A tryptophan in a loop, near a short helix rich in leucine and alanine, distinguishes this site on NimA, a Nocardioides nitroimidazole reductase of the pyridoxamine 5'-phosphate oxidase superfamily.

Target: MNVLGEAGTMTAEECWALLEDESFGRLAYRLVDEVHIVPIDYATSGRVVHVRTQSGNKLLAAALGSDVALEIDWRGEHEAWSVVARGHLRWLEPAERPPDVPEARPWVLEVASEVVELVPDAVEGRRFTWV

Starting 94-residue minibinder: HNYRFSALAIALREAIEKLRELLREGDLSRRERLAVELAIELFEYLLERFEEGRITPEKVEEYAERFFKKFGFTIEQLAEIFEEVIEAAERAAQ

Co-folded model of the target and the binder:
């Protein structure tokens, strides 16, 4: 049995279809000497990603122009895929905020008041199949 | 070591307090308030790591300058506070 299977690079259109179908991932960002990675809920609109946050670190990442990456993935019994969107965050004014940005996760029990926006410079994805 | 009592740590604490006073006295536009709140977040982040010996004075200077270039001219008091922190960081880096 060949367990290595097939791997393939996805097109930008395929990556965006998956980003649009999902709503949960990991956001990585650098602040000074540290790399941070956290789970996030997100929304998409017009190939742009929005995240609602109360976290000062994400807001600082936006203010400082830090490199960020959003990662999503899925794993099934015989296939998997991953998508990474890279870019920088922008802190949105209230008038710029889309109305459908997800709230912070329920276990926090706090209403996030700020929105950051990721307009990706690069979106790359991989798809794997195996037996 | 004694990073907590260094001139830079003192300058960062003083800057944070001045920024909090600006928020309390409250003659800020929404954008000005946002800039002040974010400056507090930055200085708290830098202070914590500097006191733990995890970042250098050069890093404090670099990130204070980066923020200042984006937001420092939002209000006059913000520029003064940032200049004091940047000068303290420069001296500490010498």
């Amino acid at each position: 049995m060949n367990v290595l299977g097939e791997a393939g690079t996805m097109t930008a259109e395929e990556c965006w279809a998956l980003l649009e179908d999902e709503s949960f991932g990991r956001l990585a960002y650098r602040l000074v000497d540290e790399v941070h990675i956290v789970p996030i809920d997100y929304a998409t609109s017009g190939r742009v990603v929005h995240v609602r946050t109360q976290s000062g670190n994400k807001l600082l990442a936006a203010a400082l122009g830090s490199d960020v990456a959003l990662e999503i993935d899925w794993r099934g019994e015989h296939e998997a895929w991953s998508v990474v969107a890279r870019g920088h965050l922008r802190w949105l004014e209230p008038a710029e905020r889309p109305p459908d940005v997800p709230e912070a996760r329920p276990w926090v029990l706090e209403v996030a008041s700020e929105v950051v926006e990721l307009v990706p410079d690069a979106v790359e994805g991989r798809r794997f199949t195996w037996v | 070591h004694n990073y907590r009592f260094s001139a830079l740590a003192i300058a960062l604490r003083e800057a944070i307090e001045k920024l909090r006073e600006l928020l309390r006295e409250g003659d800020l536009s929404r954008r000005e308030r946002l800039a002040v709140e974010l400056a507090i977040e930055l200085f708290e982040y830098l202070l914590e790591r500097f006191e733990e010996g995890r970042i250098t004075p050069e890093k404090v200077e670099e990130y204070a300058e980066r923020f200042f270039k984006k937001f420092g001219f939002t209000i006059e008091q913000l520029a003064e506070i940032f200049e004091e922190v940047i000068e303290a960081a420069e001296r500490a880096a010498q």

All structures here are computed, and the binding outcomes are judged from their interfaces, without measurement. Each step is compared with the baseline, the best design so far. Substituted residues belong to the binder, and the residues they touch belong to the target.

Step 1. What follows from isoleucine in place of Leu34 and aspartate in place of Glu41, second-helix residues resting on Trp91 and Leu60 respectively?

Prediction: The design binds more tightly and becomes the baseline. Ile34 touches both Trp91 and Glu114, while Asp41 only grazes Gly56 and Leu60. Either substitution could be responsible.

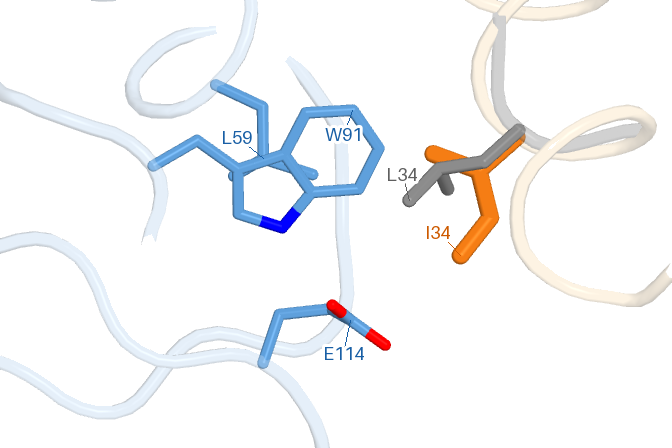
Isoleucine in place of Leu34 near target Leu59, Trp91 and Glu114, with the old binder overlaid on the new pose (old side chain gray, new orange, target blue). The close-ups each come from a single predicted structure, whose polar contacts are dashed; the description keeps to bonds found in a majority of the models.

Step 2. Does aspartate in place of Ile75, a loop residue without lasting target contact, matter?

Prediction: Binding weakens, and the baseline stays. Asp75 makes no lasting contact either, so the interface offers no explanation.

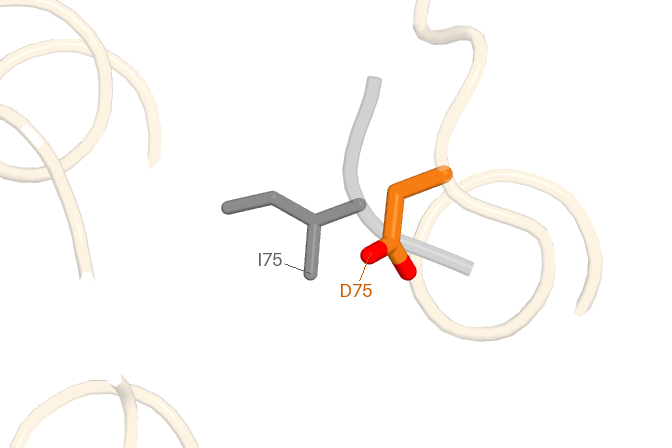
Aspartate in place of Ile75, with no target residue close enough to draw.

Step 3. What about lysine in place of Leu42, which leans on Leu64 from the second helix?

Prediction: The variant binds far more weakly and is dropped. No reliable pose emerges, probably because a charge is costly to bury among leucines.

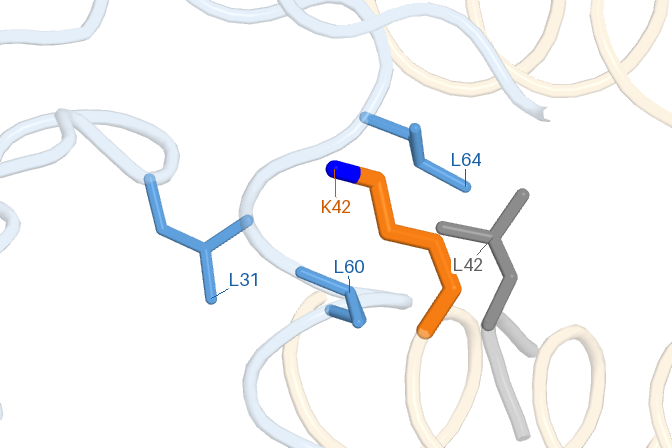
Lysine in place of Leu42, with target Leu31, Leu60 and Leu64.

Step 4. Ile34 touches Trp91 and Glu114, and Phe67, in the third helix, covers Leu60, Ala63 and Leu64. How do threonine in place of Ile34 and isoleucine in place of Phe67 fare?

Prediction: Together they weaken binding and are discarded. Both keep their partners, but binder Leu42 loses Leu64. Smaller side chains may fill the interface less snugly.

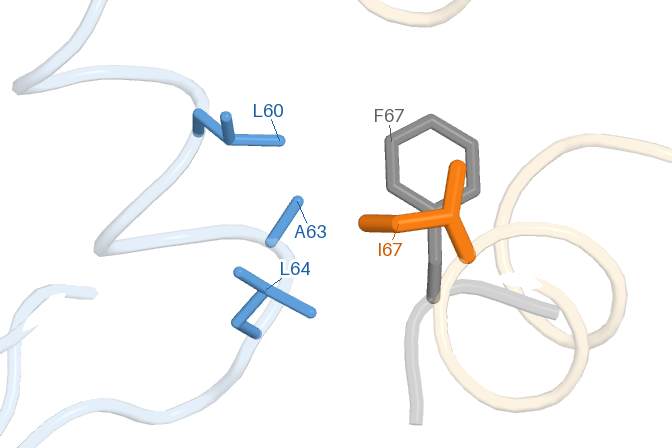
Isoleucine in place of Phe67, with target Leu60, Ala63 and Leu64.

Step 5. In the second helix, Arg31 lies against Trp91 and forms a salt bridge with Glu93, while Arg49 pairs with Glu34. What do leucine in place of Arg31 and glutamate in place of Arg49 do?

Prediction: Binding is much weaker, so neither stays. The pose becomes uncertain, plausibly because both salt bridges are forfeited and binder Glu49 would repel target Glu34.

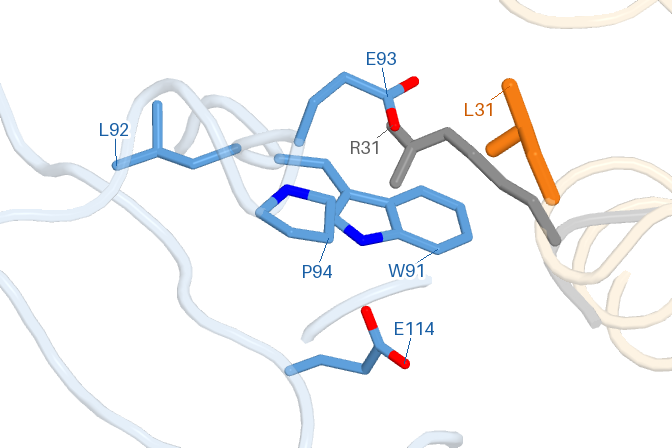
Leucine in place of Arg31, with target Trp91, Leu92, Glu93, Pro94 and Glu114.

Step 6. Asp41 skims Gly56 and Leu60. What happens with leucine in place of Asp41?

Prediction: Binding strengthens, giving a new baseline. Leu41 settles against both residues, and binder Leu42 regains Leu60. This nonpolar patch likely suits a hydrocarbon better than a short acid, which prefers water.

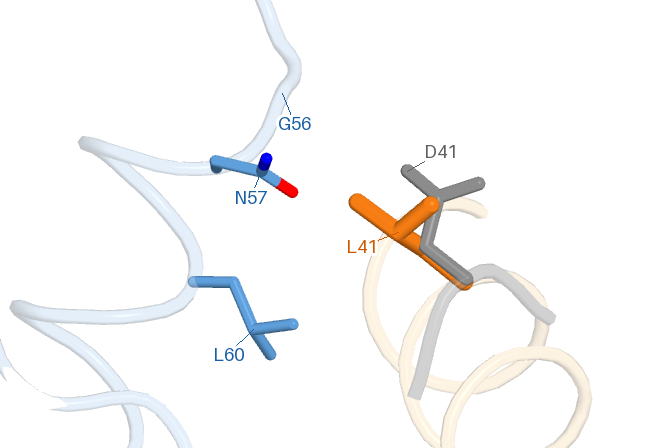
Leucine in place of Asp41, with target Gly56, Asn57 and Leu60.

Step 7. Arg31 touches Glu93 and hydrogen-bonds to the backbone of Trp91 and Leu92; Ile55, in a loop, meets Asp33. What comes of glutamine in place of Arg31 and phenylalanine in place of Ile55?

Prediction: The design binds far more weakly and is set aside. The pose shifts, Gln31 has no stable partner, and Phe55 lies on Val32 and Glu34. Binder Arg30 and Ile34 both lose Glu114, suggesting that this end has come loose.

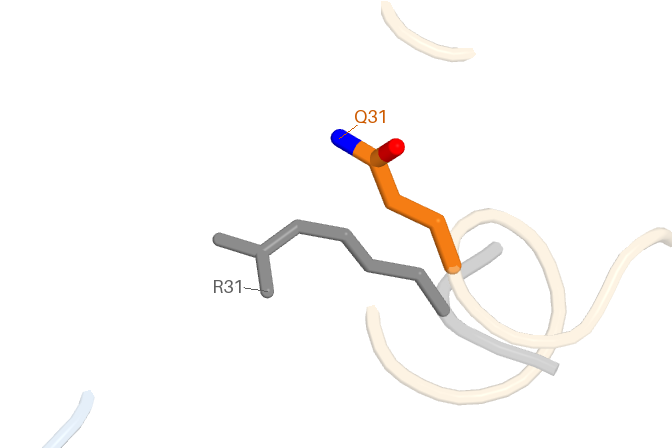
Glutamine in place of Arg31, with the old binder overlaid on the new pose and no target residue close enough to draw.

Step 8. In the second helix, Glu37 brushes Ser55, and Leu38 sits on Leu59 and Leu60. How does the site take methionine in place of Glu37 and tyrosine in place of Leu38?

Prediction: They weaken binding greatly, leaving the baseline unchanged. Met37 finds no regular partner, and Tyr38 touches Leu59, Ala63 and Trp91. Its bulk may displace the helix, since binder Arg30 loses Glu114 and Arg31 loses its bond to Trp91.

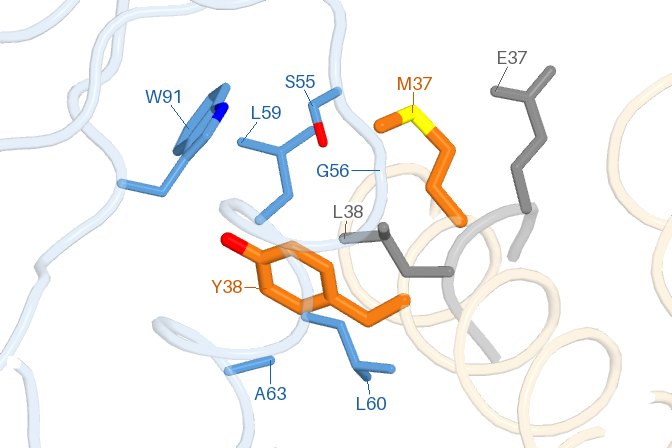
Tyrosine in place of Leu38 and methionine in place of Glu37, with target residues including Ser55, Leu59, Ala63 and Trp91.

Step 9. Tyr45, in the second helix, touches Val32 and hydrogen-bonds to Glu34, His36 and the Leu31 backbone. Lys70, in the third, grazes Ala62, Ala63 and Gly65. What of isoleucine in place of Tyr45 and tyrosine in place of Lys70?

Prediction: Binding is tighter, and both join the baseline. Ile45 keeps only Val32, while Tyr70 covers Ala62 and Ala63 and hydrogen-bonds to the Trp91 backbone. Binder Arg66 gains a bond to the Leu64 backbone. These gains may outweigh the lost bonds, though neither substitution is tested alone.

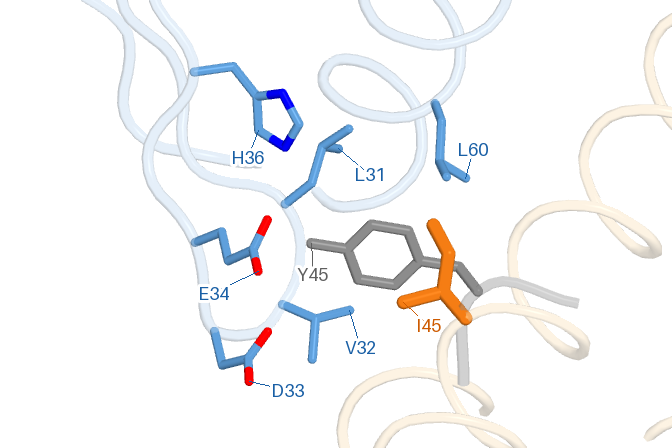
Isoleucine in place of Tyr45, with target residues including Leu31, Val32, Glu34 and His36.

Step 10. Leu41 rests on Gly56 and Leu60, and Leu46, further along the helix, on Val32. What results from isoleucine in place of Leu41 and tyrosine in place of Leu46?

Prediction: Binding weakens sharply, and both are dropped. Ile41 scarcely reaches Leu60. Tyr46 keeps Val32 but may crowd it, as binder Tyr63 loses its hydrogen bond to that backbone.

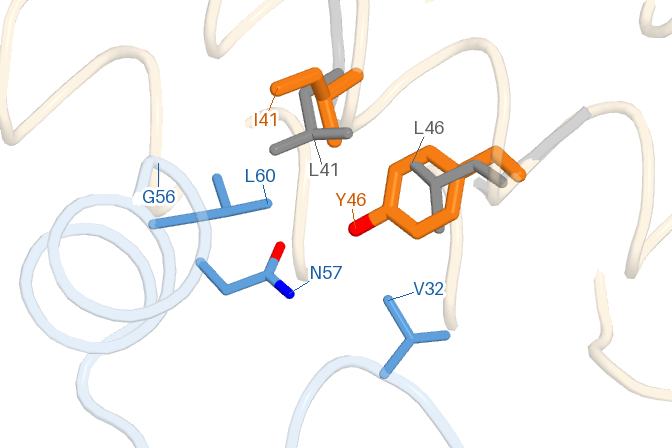
Isoleucine in place of Leu41 and tyrosine in place of Leu46, with target Val32, Gly56, Asn57 and Leu60.

Step 11. Arg66, in the third helix, touches Leu64 and bonds to its backbone. What does alanine in place of Arg66 change?

Prediction: Binding is about the same, and the baseline stands. Ala66 just brushes Ala63 and Leu64, so the arginine's hydrogen bond seems to contribute little.

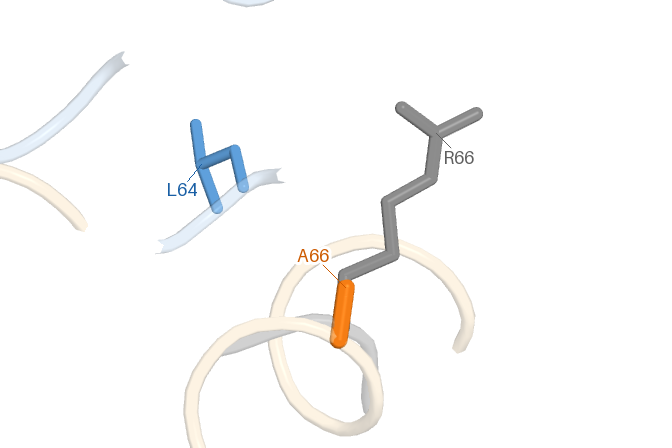
Alanine in place of Arg66, with target Leu64.

Step 12. Phe67 covers Leu60 and Ala63; Phe71, a turn later, meets Ala63 and Trp91. What about methionine in place of Phe67 and leucine in place of Phe71?

Prediction: With binding little changed, the baseline remains. Met67 makes only light contact and Leu71 none that persists, but binder Leu38 and Tyr70 now lean on Trp91, perhaps compensating.

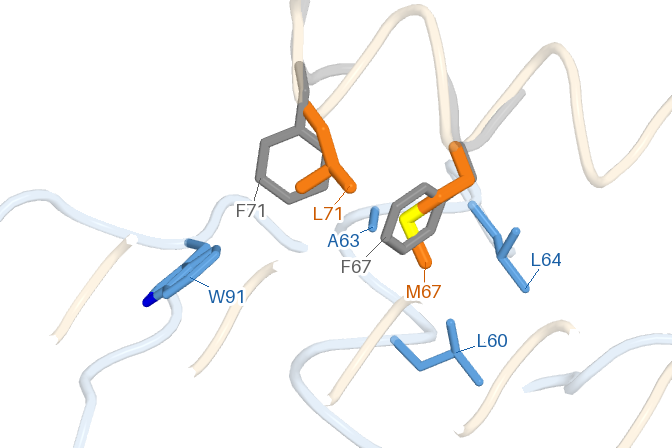
Methionine in place of Phe67 and leucine in place of Phe71, with target Leu60, Ala63, Leu64 and Trp91.

Step 13. Ile34 spans Trp91 and Glu114, and Arg66 bonds to Leu64. How do valine in place of Ile34 and asparagine in place of Arg66 compare?

Prediction: This variant binds more weakly and is not kept. Val34 misses Glu114, and Asn66 touches Leu64 without the bond. Since Ala66 is tolerated, the shorter valine is the likelier cause.

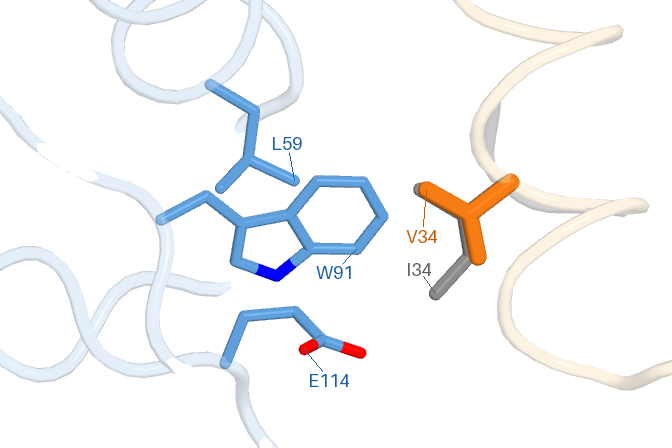
Valine in place of Ile34, with target Leu59, Trp91 and Glu114.

Step 14. What follows from leucine in place of Ile34, beside Trp91 and Glu114, and glutamine in place of Leu41, over Gly56 and Leu60?

Prediction: Binding holds roughly level, so the baseline is retained. Leu34 keeps both partners. Gln41 still touches Leu60 and hydrogen-bonds to Asn57, which may offset its polarity.

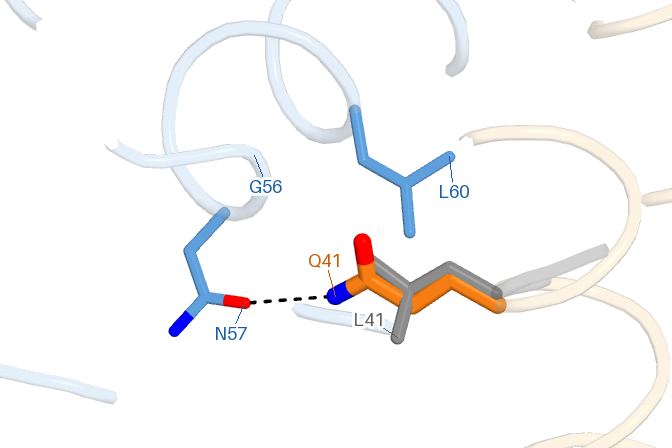
Glutamine in place of Leu41, with target Gly56, Asn57 and Leu60.

Step 15. How does asparagine in place of Ile34, against Trp91 and Glu114, fare alone?

Prediction: It weakens binding and is discarded. Asn34 keeps only Trp91, and binder Arg31 loses its bond to that residue's backbone. A short polar group is probably a poor partner for the indole ring.

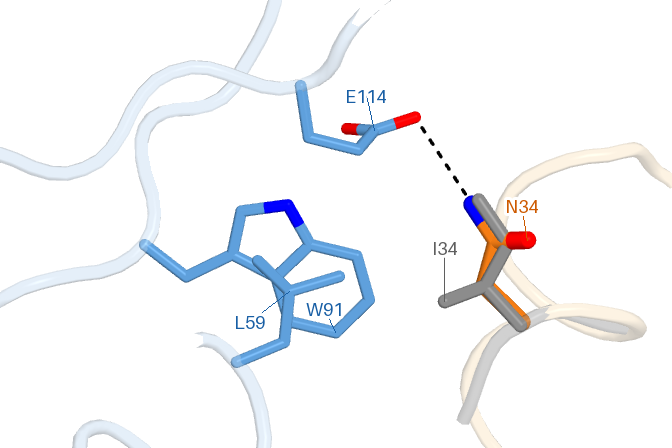
Asparagine in place of Ile34, with target Leu59, Trp91 and Glu114.

Step 16. Ile55 now rests on Val32. What does tryptophan in place of Ile55 do?

Prediction: The design binds more weakly, so isoleucine stays. Trp55 touches Val32 and hydrogen-bonds to Asp33, but binder Leu46 loses Val32, perhaps pushed away by the large ring.

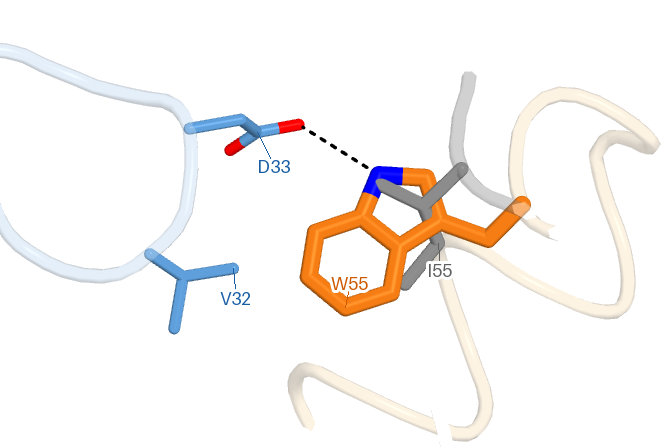
Tryptophan in place of Ile55, with target Val32 and Asp33.

Step 17. Arg30, in the second helix, pairs with Glu114 and bonds to the Ala112 backbone, close to the like-charged Arg97. What about histidine in place of Arg30?

Prediction: Binding is essentially unchanged, and the baseline stays. His30 hydrogen-bonds to Glu114, and relief from repulsion may balance the lost salt bridge.

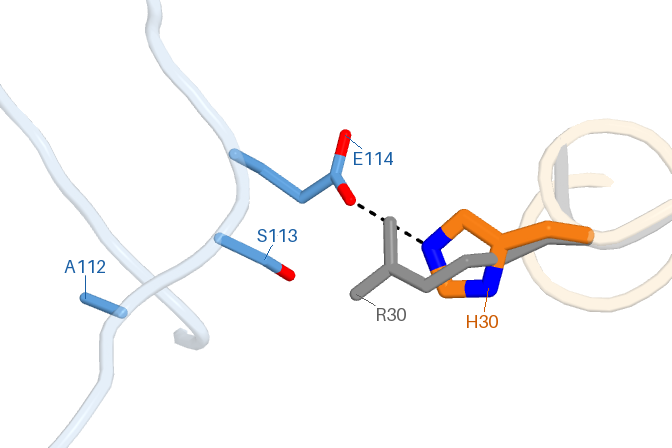
Histidine in place of Arg30, with target Ala112, Ser113 and Glu114.

Step 18. Arg31 pairs with Glu93 and bonds to the Trp91 and Leu92 backbone, while Leu41 covers Gly56 and Leu60. What comes of methionine in place of Arg31 and phenylalanine in place of Leu41?

Prediction: They weaken binding and are dropped. Phe41 adds Asn57, and Met31 lies on Trp91 and Glu93 without arginine's polar bonds. That loss is a plausible cause, though not isolated.

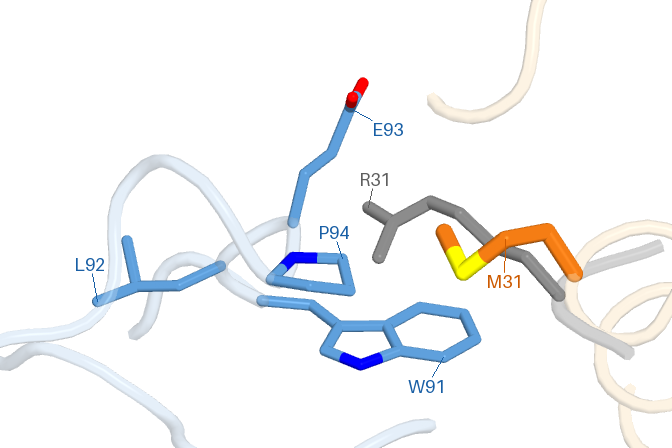
Methionine in place of Arg31, with target Trp91, Leu92, Glu93 and Pro94.

The best design comes from step 9 and carries Ile34, Leu41, Ile45 and Tyr70. Its modelled interface is confident, and it is predicted to bind far more tightly than the start.

Final binder: HNYRFSALAIALREAIEKLRELLREGDLSRRERIAVELAILLFEILLERFEEGRITPEKVEEYAERFFKYFGFTIEQLAEIFEEVIEAAERAAQ

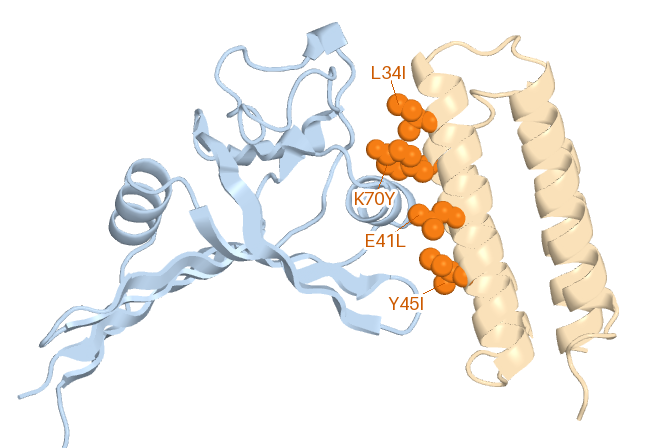
The final complex, target pale blue and binder pale orange, with side chains that differ from the start as orange spheres.

The predictions favor a nonpolar center: binder leucines at 38, 41 and 42 against the target's Gly56 to Leu64 helix, and isoleucine or leucine at 34 against Trp91. Glutamine may also serve at 41. They favor aliphatic residues at 45, 46 and 55 around target Val32, and tyrosine at 70 over target Ala62 and Ala63, although Ile45 and Tyr70 are only tested together.

At the edges, they favor binder Arg31 by target Trp91 to Glu93, and Arg49 and Arg54 by target Asp33 and Glu34. Every variant lacking Arg31 is predicted to bind more weakly, though each has another substitution. Binder positions 30, 66, 67 and 71 tolerate some change. The predictions argue against lysine at 42, short side chains at 34, aspartate at 41 or 75 and, less certainly, an acid at 49 or bulky rings at 38, 46 and 55.